Design notes on a minibinder for a CSD domain-containing protein from Flavobacteriaceae

The target is a CSD (cold-shock) domain-containing protein from Flavobacteriaceae, and the binder is a minibinder of 73 residues.

Target sequence: MIKQIIKKLINTNKTNTMKEGTVKFFNNAKGFGFIKLNDSDEEIFVHSTNLIDDIKEDDKVKFDVEQGDKGLSAVKVSLI
Starting binder sequence: QSPEERRRIRRVLRRAIRILRRQGRPRRVRLFRRILRRALMRRGAASITVYERPNRIFIYIEGEGIFDIREDQ

This is the structural model for those sequences.
């Protein structure tokens, strides 16, 4: 189940591995937030070091997904 | 940061450890507990933010990053 969800997130769009979503929240003081993907109920973590643009709640964004030992993260996050 | 928030963070962290143990990854459990102990001793719960969902826990630890812990189905 988890492997299938991860595979879908990595495999579904290969216009340079871009995904699209809406910022659920971003905590500026702590430097992290979450993005809700457009095509699923999935939420993905983003850290401020992986932002191209500053983001806030309800912003529309594009990003790549990176799989690491600690889980999935959004990288190269920019406003649409 | 309130005492109630610190208590909630500790409860969520213990749940996260239980999930990791069920997944059979003892080296990751030891690493996670070491990182948590270090963070809690330095600043307590202030360095840790938790985001809890029914089958998923995200744990952000300042200086260490995010742990995305999913319960298997």

Every structure, contact and outcome described here comes from a computer model; none of it has been measured in an experiment.

1. The first mutation is Ile66Met, in strand 3 of the binder. Ile66 packs against the target's Phe45. With Ile66Met tried, binding to the target rises, per the model, and the mutation is carried forward. Met66 now reaches target residues Phe32, Phe34 and Phe45, while the binder's own Tyr60 gives up its packing on Phe45. A likely reason is that methionine's long, flexible, nonpolar side chain can spread over more of this aromatic patch than isoleucine can.

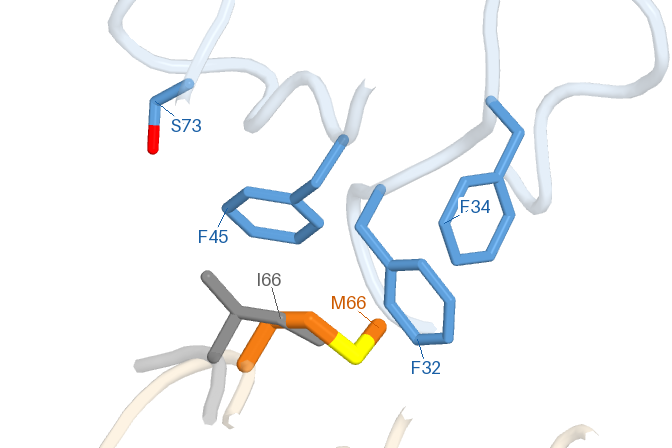
Close-up of Ile66Met, with the old side chain in gray, the new one in orange and target residues Phe32, Phe34, Phe45 and Ser73 in blue. Each close-up shows one of several predicted models, with close polar atoms joined by dashes; the text counts only contacts that most of the models share.

2. Next comes Phe58Trp, in strand 2 of the binder. Phe58 packs on the target's Phe34. The Phe58Trp variant is annotated, by prediction, as affinity-enhancing, so Trp58 joins Met66 in the running best. Trp58 keeps the contact with target Phe34 and adds one with target Glu43. The larger aromatic surface of tryptophan probably accounts for the wider contact.

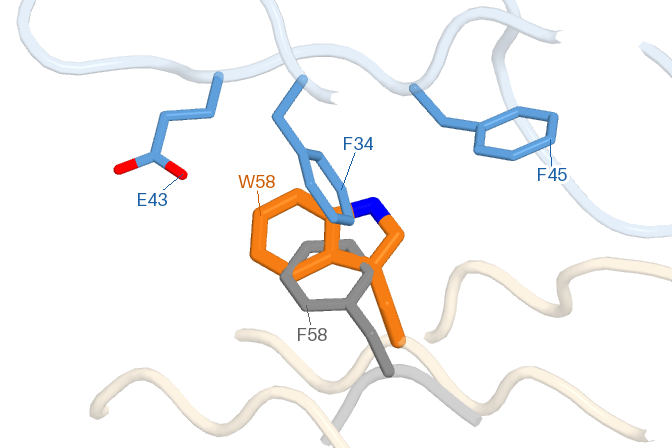
Close-up of Phe58Trp with target residues Phe34, Glu43 and Phe45.

3. The third variant moves away from the strands to helix 2 of the binder, with the mutation Leu31His. Leu31 sits at the margin of the interface, making only slight contact with the target's Asp69. The Leu31His variant is predicted to engage the target far less strongly than the running best does, and it is set aside. The model does not settle on a reliable placement for this variant, so no contacts can be read for His31. The slight contact at the start does not explain so large a drop.

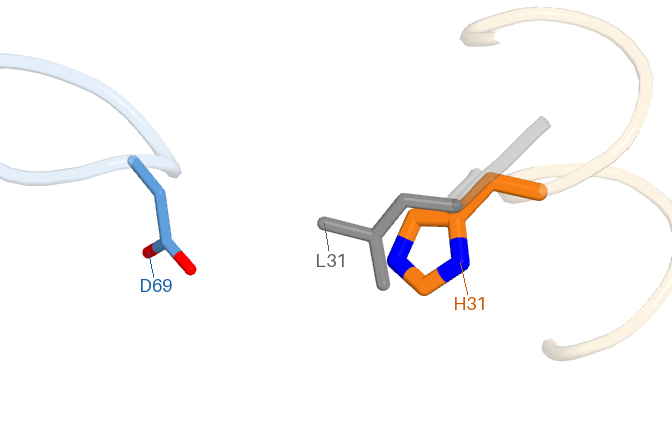
Close-up of Leu31His with target residue Asp69.

4. Tyr51Leu changes a strand 1 residue of the binder. In the running best, Tyr51 packs against three aromatic residues of the target: Phe25, Phe32 and Phe34. Against the target, the Tyr51Leu variant is predicted to perform worse than the running best, and Tyr51 stays. Leu51 keeps only the packing on target Phe34, although the binder's Tyr60 gains a hydrogen bond to the backbone of target Lys30. Leucine is smaller and has no aromatic ring, which may be why it covers less of the patch.

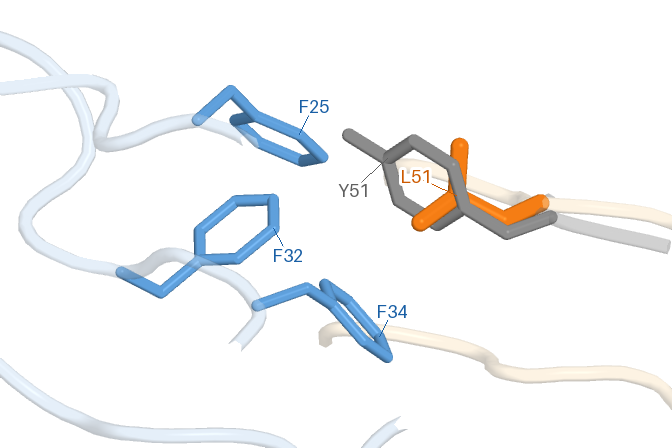
Close-up of Tyr51Leu with target residues Phe25, Phe32 and Phe34.

5. Tyr60Met falls in strand 2 of the binder. Tyr60 packs on the target's Lys30 and Phe32. Swapped into the running best, the Tyr60Met change boosts predicted binding to the target, and it is carried forward. Met60 packs on target Phe32, Phe34 and Phe45. Its neighbors in the binder shift too: Thr49 now packs on target Phe32, Tyr51 trades its packing on Phe32 for packing and a hydrogen bond with target Glu43, and Met66 keeps only Phe45. The gain probably reflects a flexible, nonpolar side chain meeting a cluster of phenylalanines.

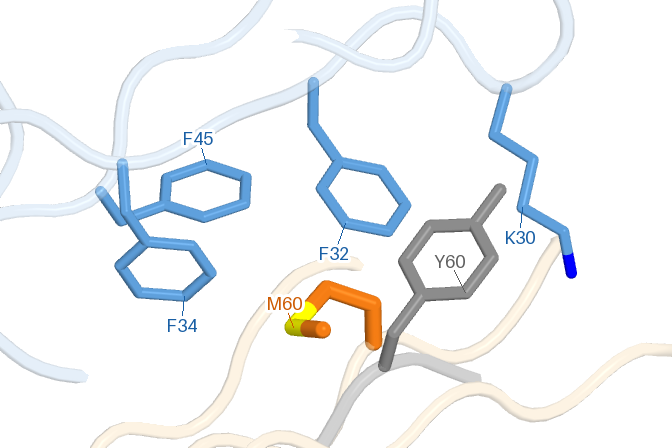
Close-up of Tyr60Met with target residues Lys30, Phe32, Phe34 and Phe45.

6. Phe67Leu is a mutation in strand 3 of the binder. Phe67 packs on the target's Lys70. The outcome of Phe67Leu is a large predicted loss of binding to the target, and Phe67 is kept. Leu67 still packs on target Lys70, so the list of contacts looks unchanged. What has gone is the aromatic ring, which can interact favorably with a lysine's positive charge in a way that leucine cannot; that may be what the model is registering.

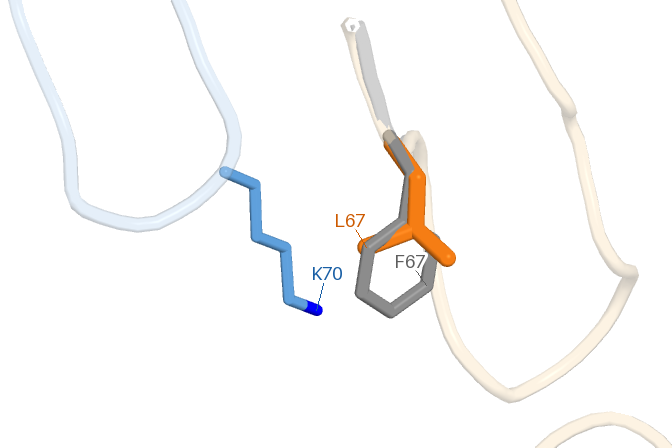
Close-up of Phe67Leu with target residue Lys70.

7. Tyr51Ser returns to strand 1 of the binder. Since Met60 came in, Tyr51 has packed on the target's Phe25, Phe34 and Glu43, and it also hydrogen-bonds to Glu43. With Tyr51Ser tried, binding to the target drops sharply, per the model, and the running best is unchanged. The variant has no dependable modelled placement on the target, so Ser51 has no contacts to report. Serine is probably too small to replace the surface that tyrosine offers here.

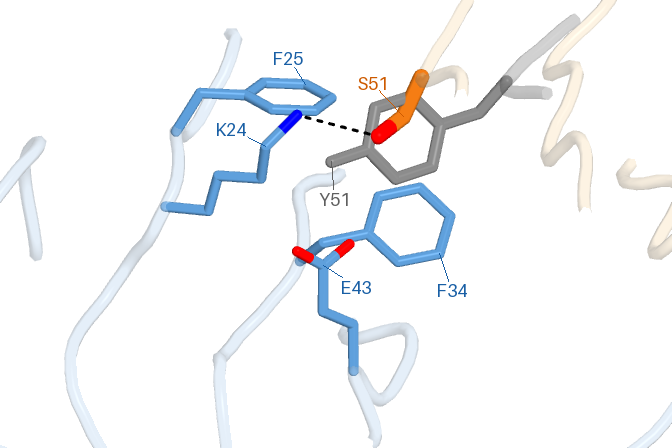
Close-up of Tyr51Ser with target residues Lys24, Phe25, Phe34 and Glu43.

8. Phe67Asp tests an acidic residue at the strand 3 position of the binder where Phe67 packs on the target's Lys70. The Phe67Asp variant is annotated as strongly affinity-lowering, again a prediction, and Phe67 remains. Asp67 does form a salt bridge with target Lys70 and still packs against it. Together with the leucine result, this suggests that the aromatic ring matters here, and that neither nonpolar character nor opposite charge alone makes up for it.

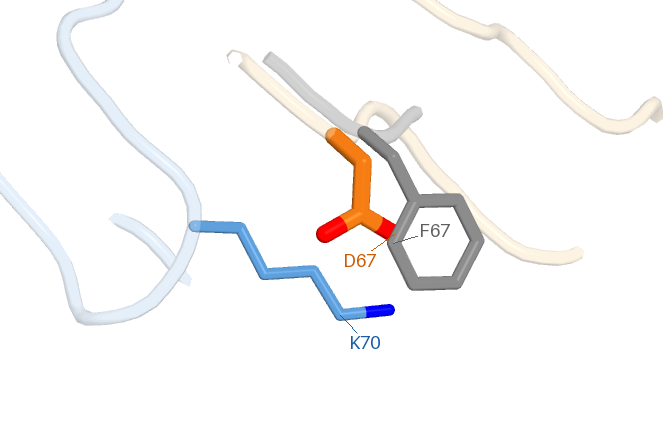
Close-up of Phe67Asp with target residue Lys70.

9. Gly65Pro alters strand 3 of the binder. Gly65 has no lasting contact of its own with the target, but it sits next to Glu64, whose backbone hydrogen-bonds to the target's Lys70. The Gly65Pro variant is predicted to engage the target far less strongly than the running best does, and it is not kept. Its modelled placement is too uncertain for contacts to be read. Proline restricts the backbone, whereas glycine leaves it free, and that may disturb this strand.

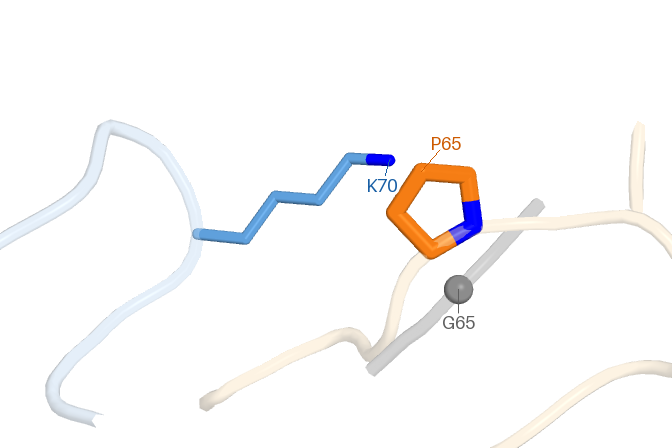
Close-up of Gly65Pro, with the variant laid onto the earlier design's pose, and target residue Lys70.

10. Tyr51Trp puts a larger aromatic residue in strand 1 of the binder, where Tyr51 packs on the target's Phe25, Phe34 and Glu43 and hydrogen-bonds to Glu43. Against the target, the Tyr51Trp variant is predicted to perform far worse than the running best, so Tyr51 stays in place. Trp51 packs on target Phe25, Phe32 and Phe34 but loses Glu43 altogether, and the binder's Met60 loses its packing on target Phe34. The lost polar link to Glu43 may be part of the cost, since aromatic contact at this position is plentiful.

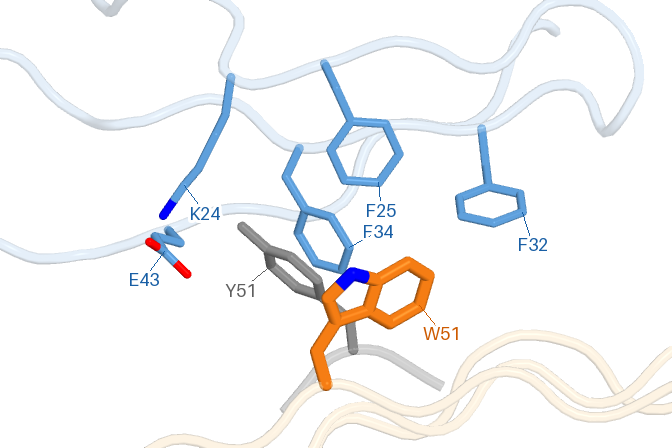
Close-up of Tyr51Trp with target residues Lys24, Phe25, Phe32, Phe34 and Glu43.

11. Met60Lys changes one of the residues already carried forward, in strand 2 of the binder. Met60 packs on the target's Phe32, Phe34 and Phe45. Swapped into the running best, the Met60Lys change severely impairs predicted binding to the target, and Met60 is retained. The model finds no trustworthy placement for the variant, so Lys60 shows no contacts. A likely reason is that a charged side chain is poorly suited to a spot lined by three phenylalanines.

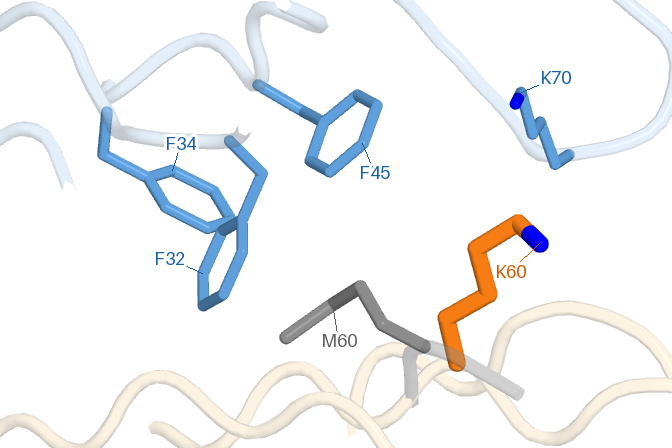
Close-up of Met60Lys with target residues Phe32, Phe34, Phe45 and Lys70.

12. Gly65Asp is a second mutation at the strand 3 glycine of the binder, which makes no lasting contact with the target itself. The outcome of Gly65Asp is a predicted loss of binding to the target, and Gly65 is kept. Asp65 forms a salt bridge with target Lys70, but the backbone hydrogen bond from the binder's Glu64 to that same lysine disappears. The new charge pair seemingly does not repay the loss of the backbone bond.

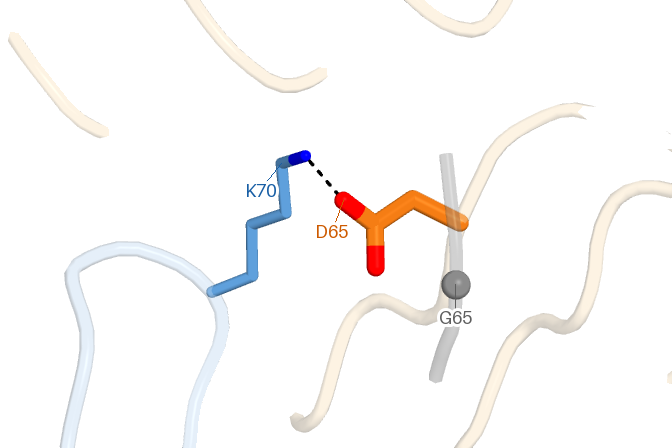
Close-up of Gly65Asp, with the old binder laid onto the new pose, and target residue Lys70.

13. Tyr51Arg brings a positive charge to strand 1 of the binder. Tyr51 still packs on the target's Phe25, Phe34 and Glu43 and hydrogen-bonds to Glu43. With Tyr51Arg tried, binding to the target rises, per the model, and Arg51 enters the running best. Arg51 packs on target Phe34 and forms a salt bridge with target Glu43, while the binder's Arg53 no longer lies close to the like charge of target Lys24. The likely advantage is that arginine pairs its charge with Glu43 and still covers a phenylalanine, a combination that leucine, serine and tryptophan cannot offer.

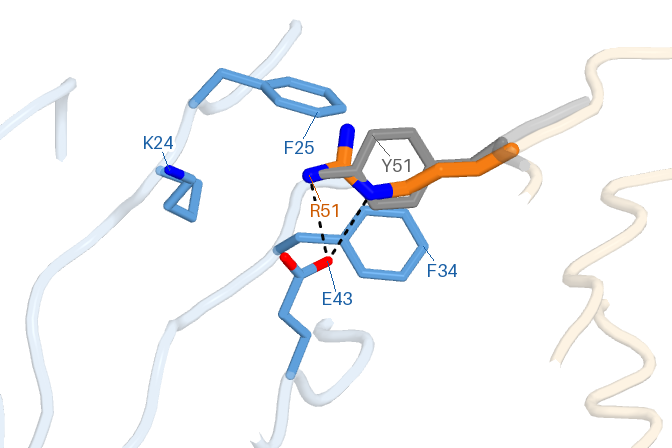
Close-up of Tyr51Arg with target residues Lys24, Phe25, Phe34 and Glu43.

14. Glu62Asp shortens an acidic side chain in a loop of the binder. Glu62 has no steady contact with the target. The Glu62Asp variant is annotated, by prediction, as strongly affinity-lowering, and Glu62 stays. Yet Asp62 gains a salt bridge with the target's Lys30, which on its face should help. The contacts do not explain this result.

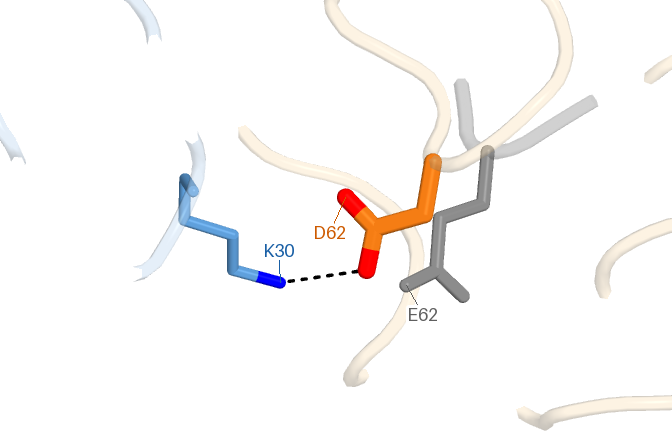
Close-up of Glu62Asp with target residue Lys30.

15. Asp68Glu lengthens an acidic side chain in strand 3 of the binder. Asp68 shares a backbone-to-backbone hydrogen bond with the target's Lys70, packs on target Gly71, and uses its side chain to hydrogen-bond to the backbone of target Leu72. The Asp68Glu variant is predicted to engage the target less strongly than the running best does, and Asp68 remains. Glu68 keeps all of these contacts, and the binder's Arg28 even gains a hydrogen bond to the backbone of target Asp69. Nothing in the contacts accounts for the drop.

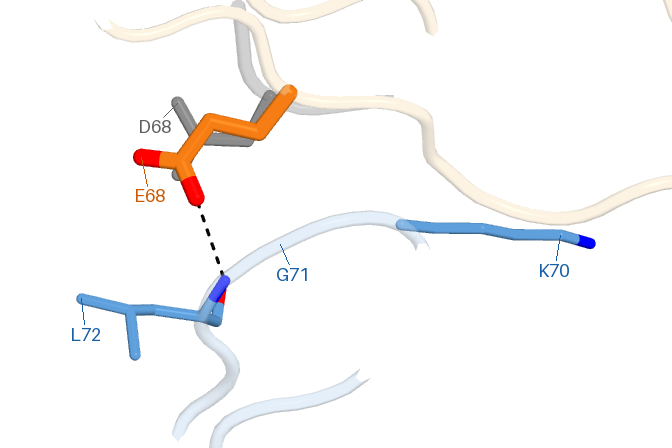
Close-up of Asp68Glu with target residues Lys70, Gly71 and Leu72.

16. Arg53Ile removes a charge from strand 1 of the binder. Arg53 forms a salt bridge with the target's Glu43. Against the target, the Arg53Ile variant is predicted to perform far worse than the running best, so Arg53 is kept. No reliable placement emerges from the model, and Ile53 has no contacts to describe. Isoleucine cannot pair with an acidic residue, so the loss of that salt bridge is a probable contributor.

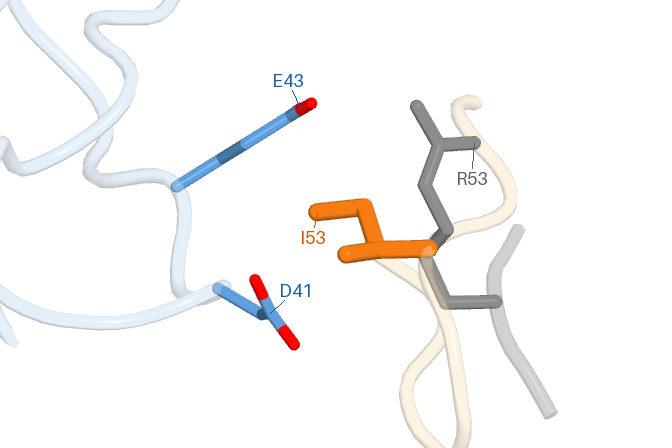
Close-up of Arg53Ile with target residues Asp41 and Glu43.

17. Ser47Asp lies in a loop of the binder, where Ser47 has no steady contact with the target. Swapped into the running best, the Ser47Asp change does not appreciably alter predicted binding to the target, and it is not carried forward. Asp47 does not touch the target either, though the binder's Arg28 picks up a salt bridge with target Asp69. The flat result fits a position that lies off the interface.

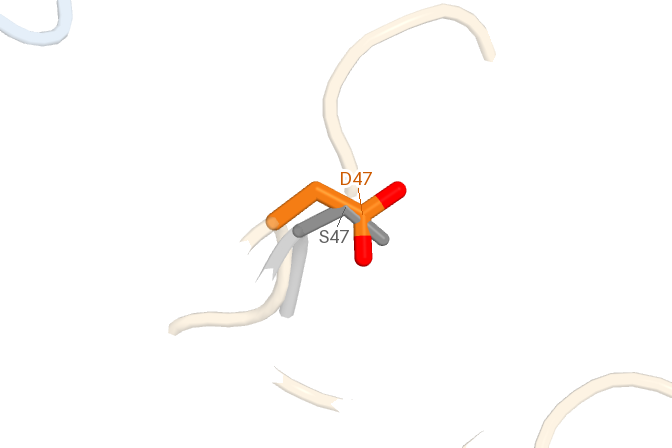
Close-up of Ser47Asp, where no target residue is close enough to be drawn.

18. Met66Arg changes the strand 3 methionine that came in with the first variant. In the running best, Met66 packs on the target's Phe45. The outcome of Met66Arg is a large predicted loss of binding to the target, and Met66 stays. The variant lacks a confident modelled placement, so contacts for Arg66 cannot be given. Placing a charge where a nonpolar side chain meets a phenylalanine is the likely problem.

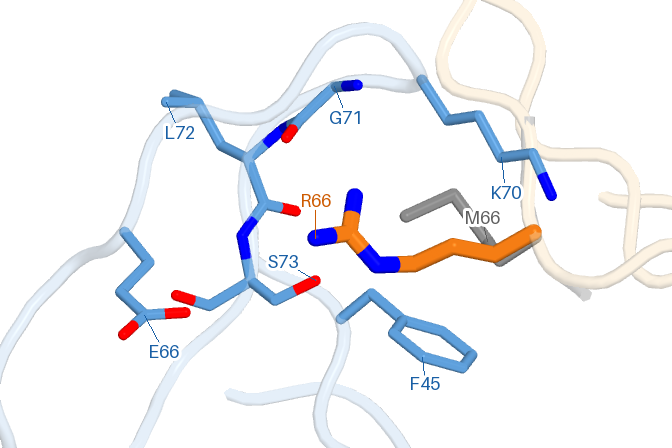
Close-up of Met66Arg, with the variant laid onto the earlier design's pose, and target residues Phe45, Glu66, Lys70, Gly71, Leu72 and Ser73.

The overall best is therefore the variant from trial 13, which carries Tyr51Arg, Phe58Trp, Tyr60Met and Ile66Met. It is predicted to bind far better than the starting design, with a confidently modelled interface.

Final binder sequence: QSPEERRRIRRVLRRAIRILRRQGRPRRVRLFRRILRRALMRRGAASITVRERPNRIWIMIEGEGMFDIREDQ

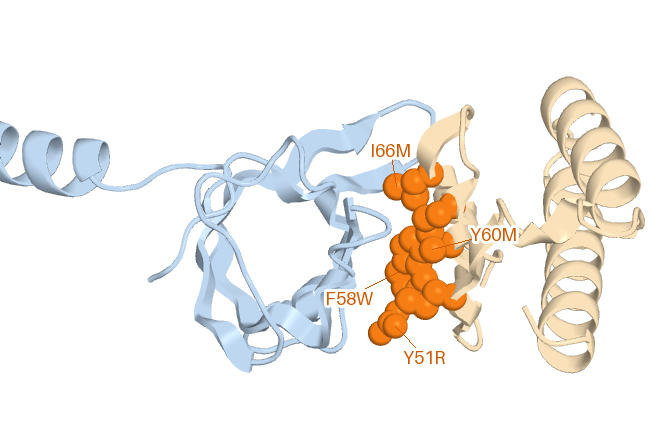
The whole final complex, with the target in pale blue, the binder in pale orange and the side chains that differ from the start shown as orange spheres.

What this target wants from a binder, as far as the predictions go, is a three-stranded face that is nonpolar in the middle and charged where the target is charged. Positions 58, 60 and 66 of the binder cover the target's Phe32, Phe34 and Phe45. The predictions favor tryptophan over phenylalanine at 58, and methionine at both 60 and 66, where lysine and arginine respectively fare far worse.

Around that center, charge pays when it is matched. Arg51 and Arg53 both pair with the target's Glu43, and position 51 does best when its side chain also packs on Phe34. Arg56 and Arg70 pair with target Glu42, but neither was varied, so their importance is only suggested by the model.

Along strand 3, the predictions favor an aromatic residue at 67 against the target's Lys70, glycine at 65 beside the backbone bond made by Glu64, and aspartate at 68. A new salt bridge is no guarantee of improvement: those formed by Asp62, Asp65 and Asp67 all accompany predicted losses. The things to avoid are charges over the phenylalanine patch, substitutions at Gly65, and the assumption that a residue with little or no contact is free to change, since Leu31 and Glu62 both prove sensitive in the model for reasons the contacts leave open.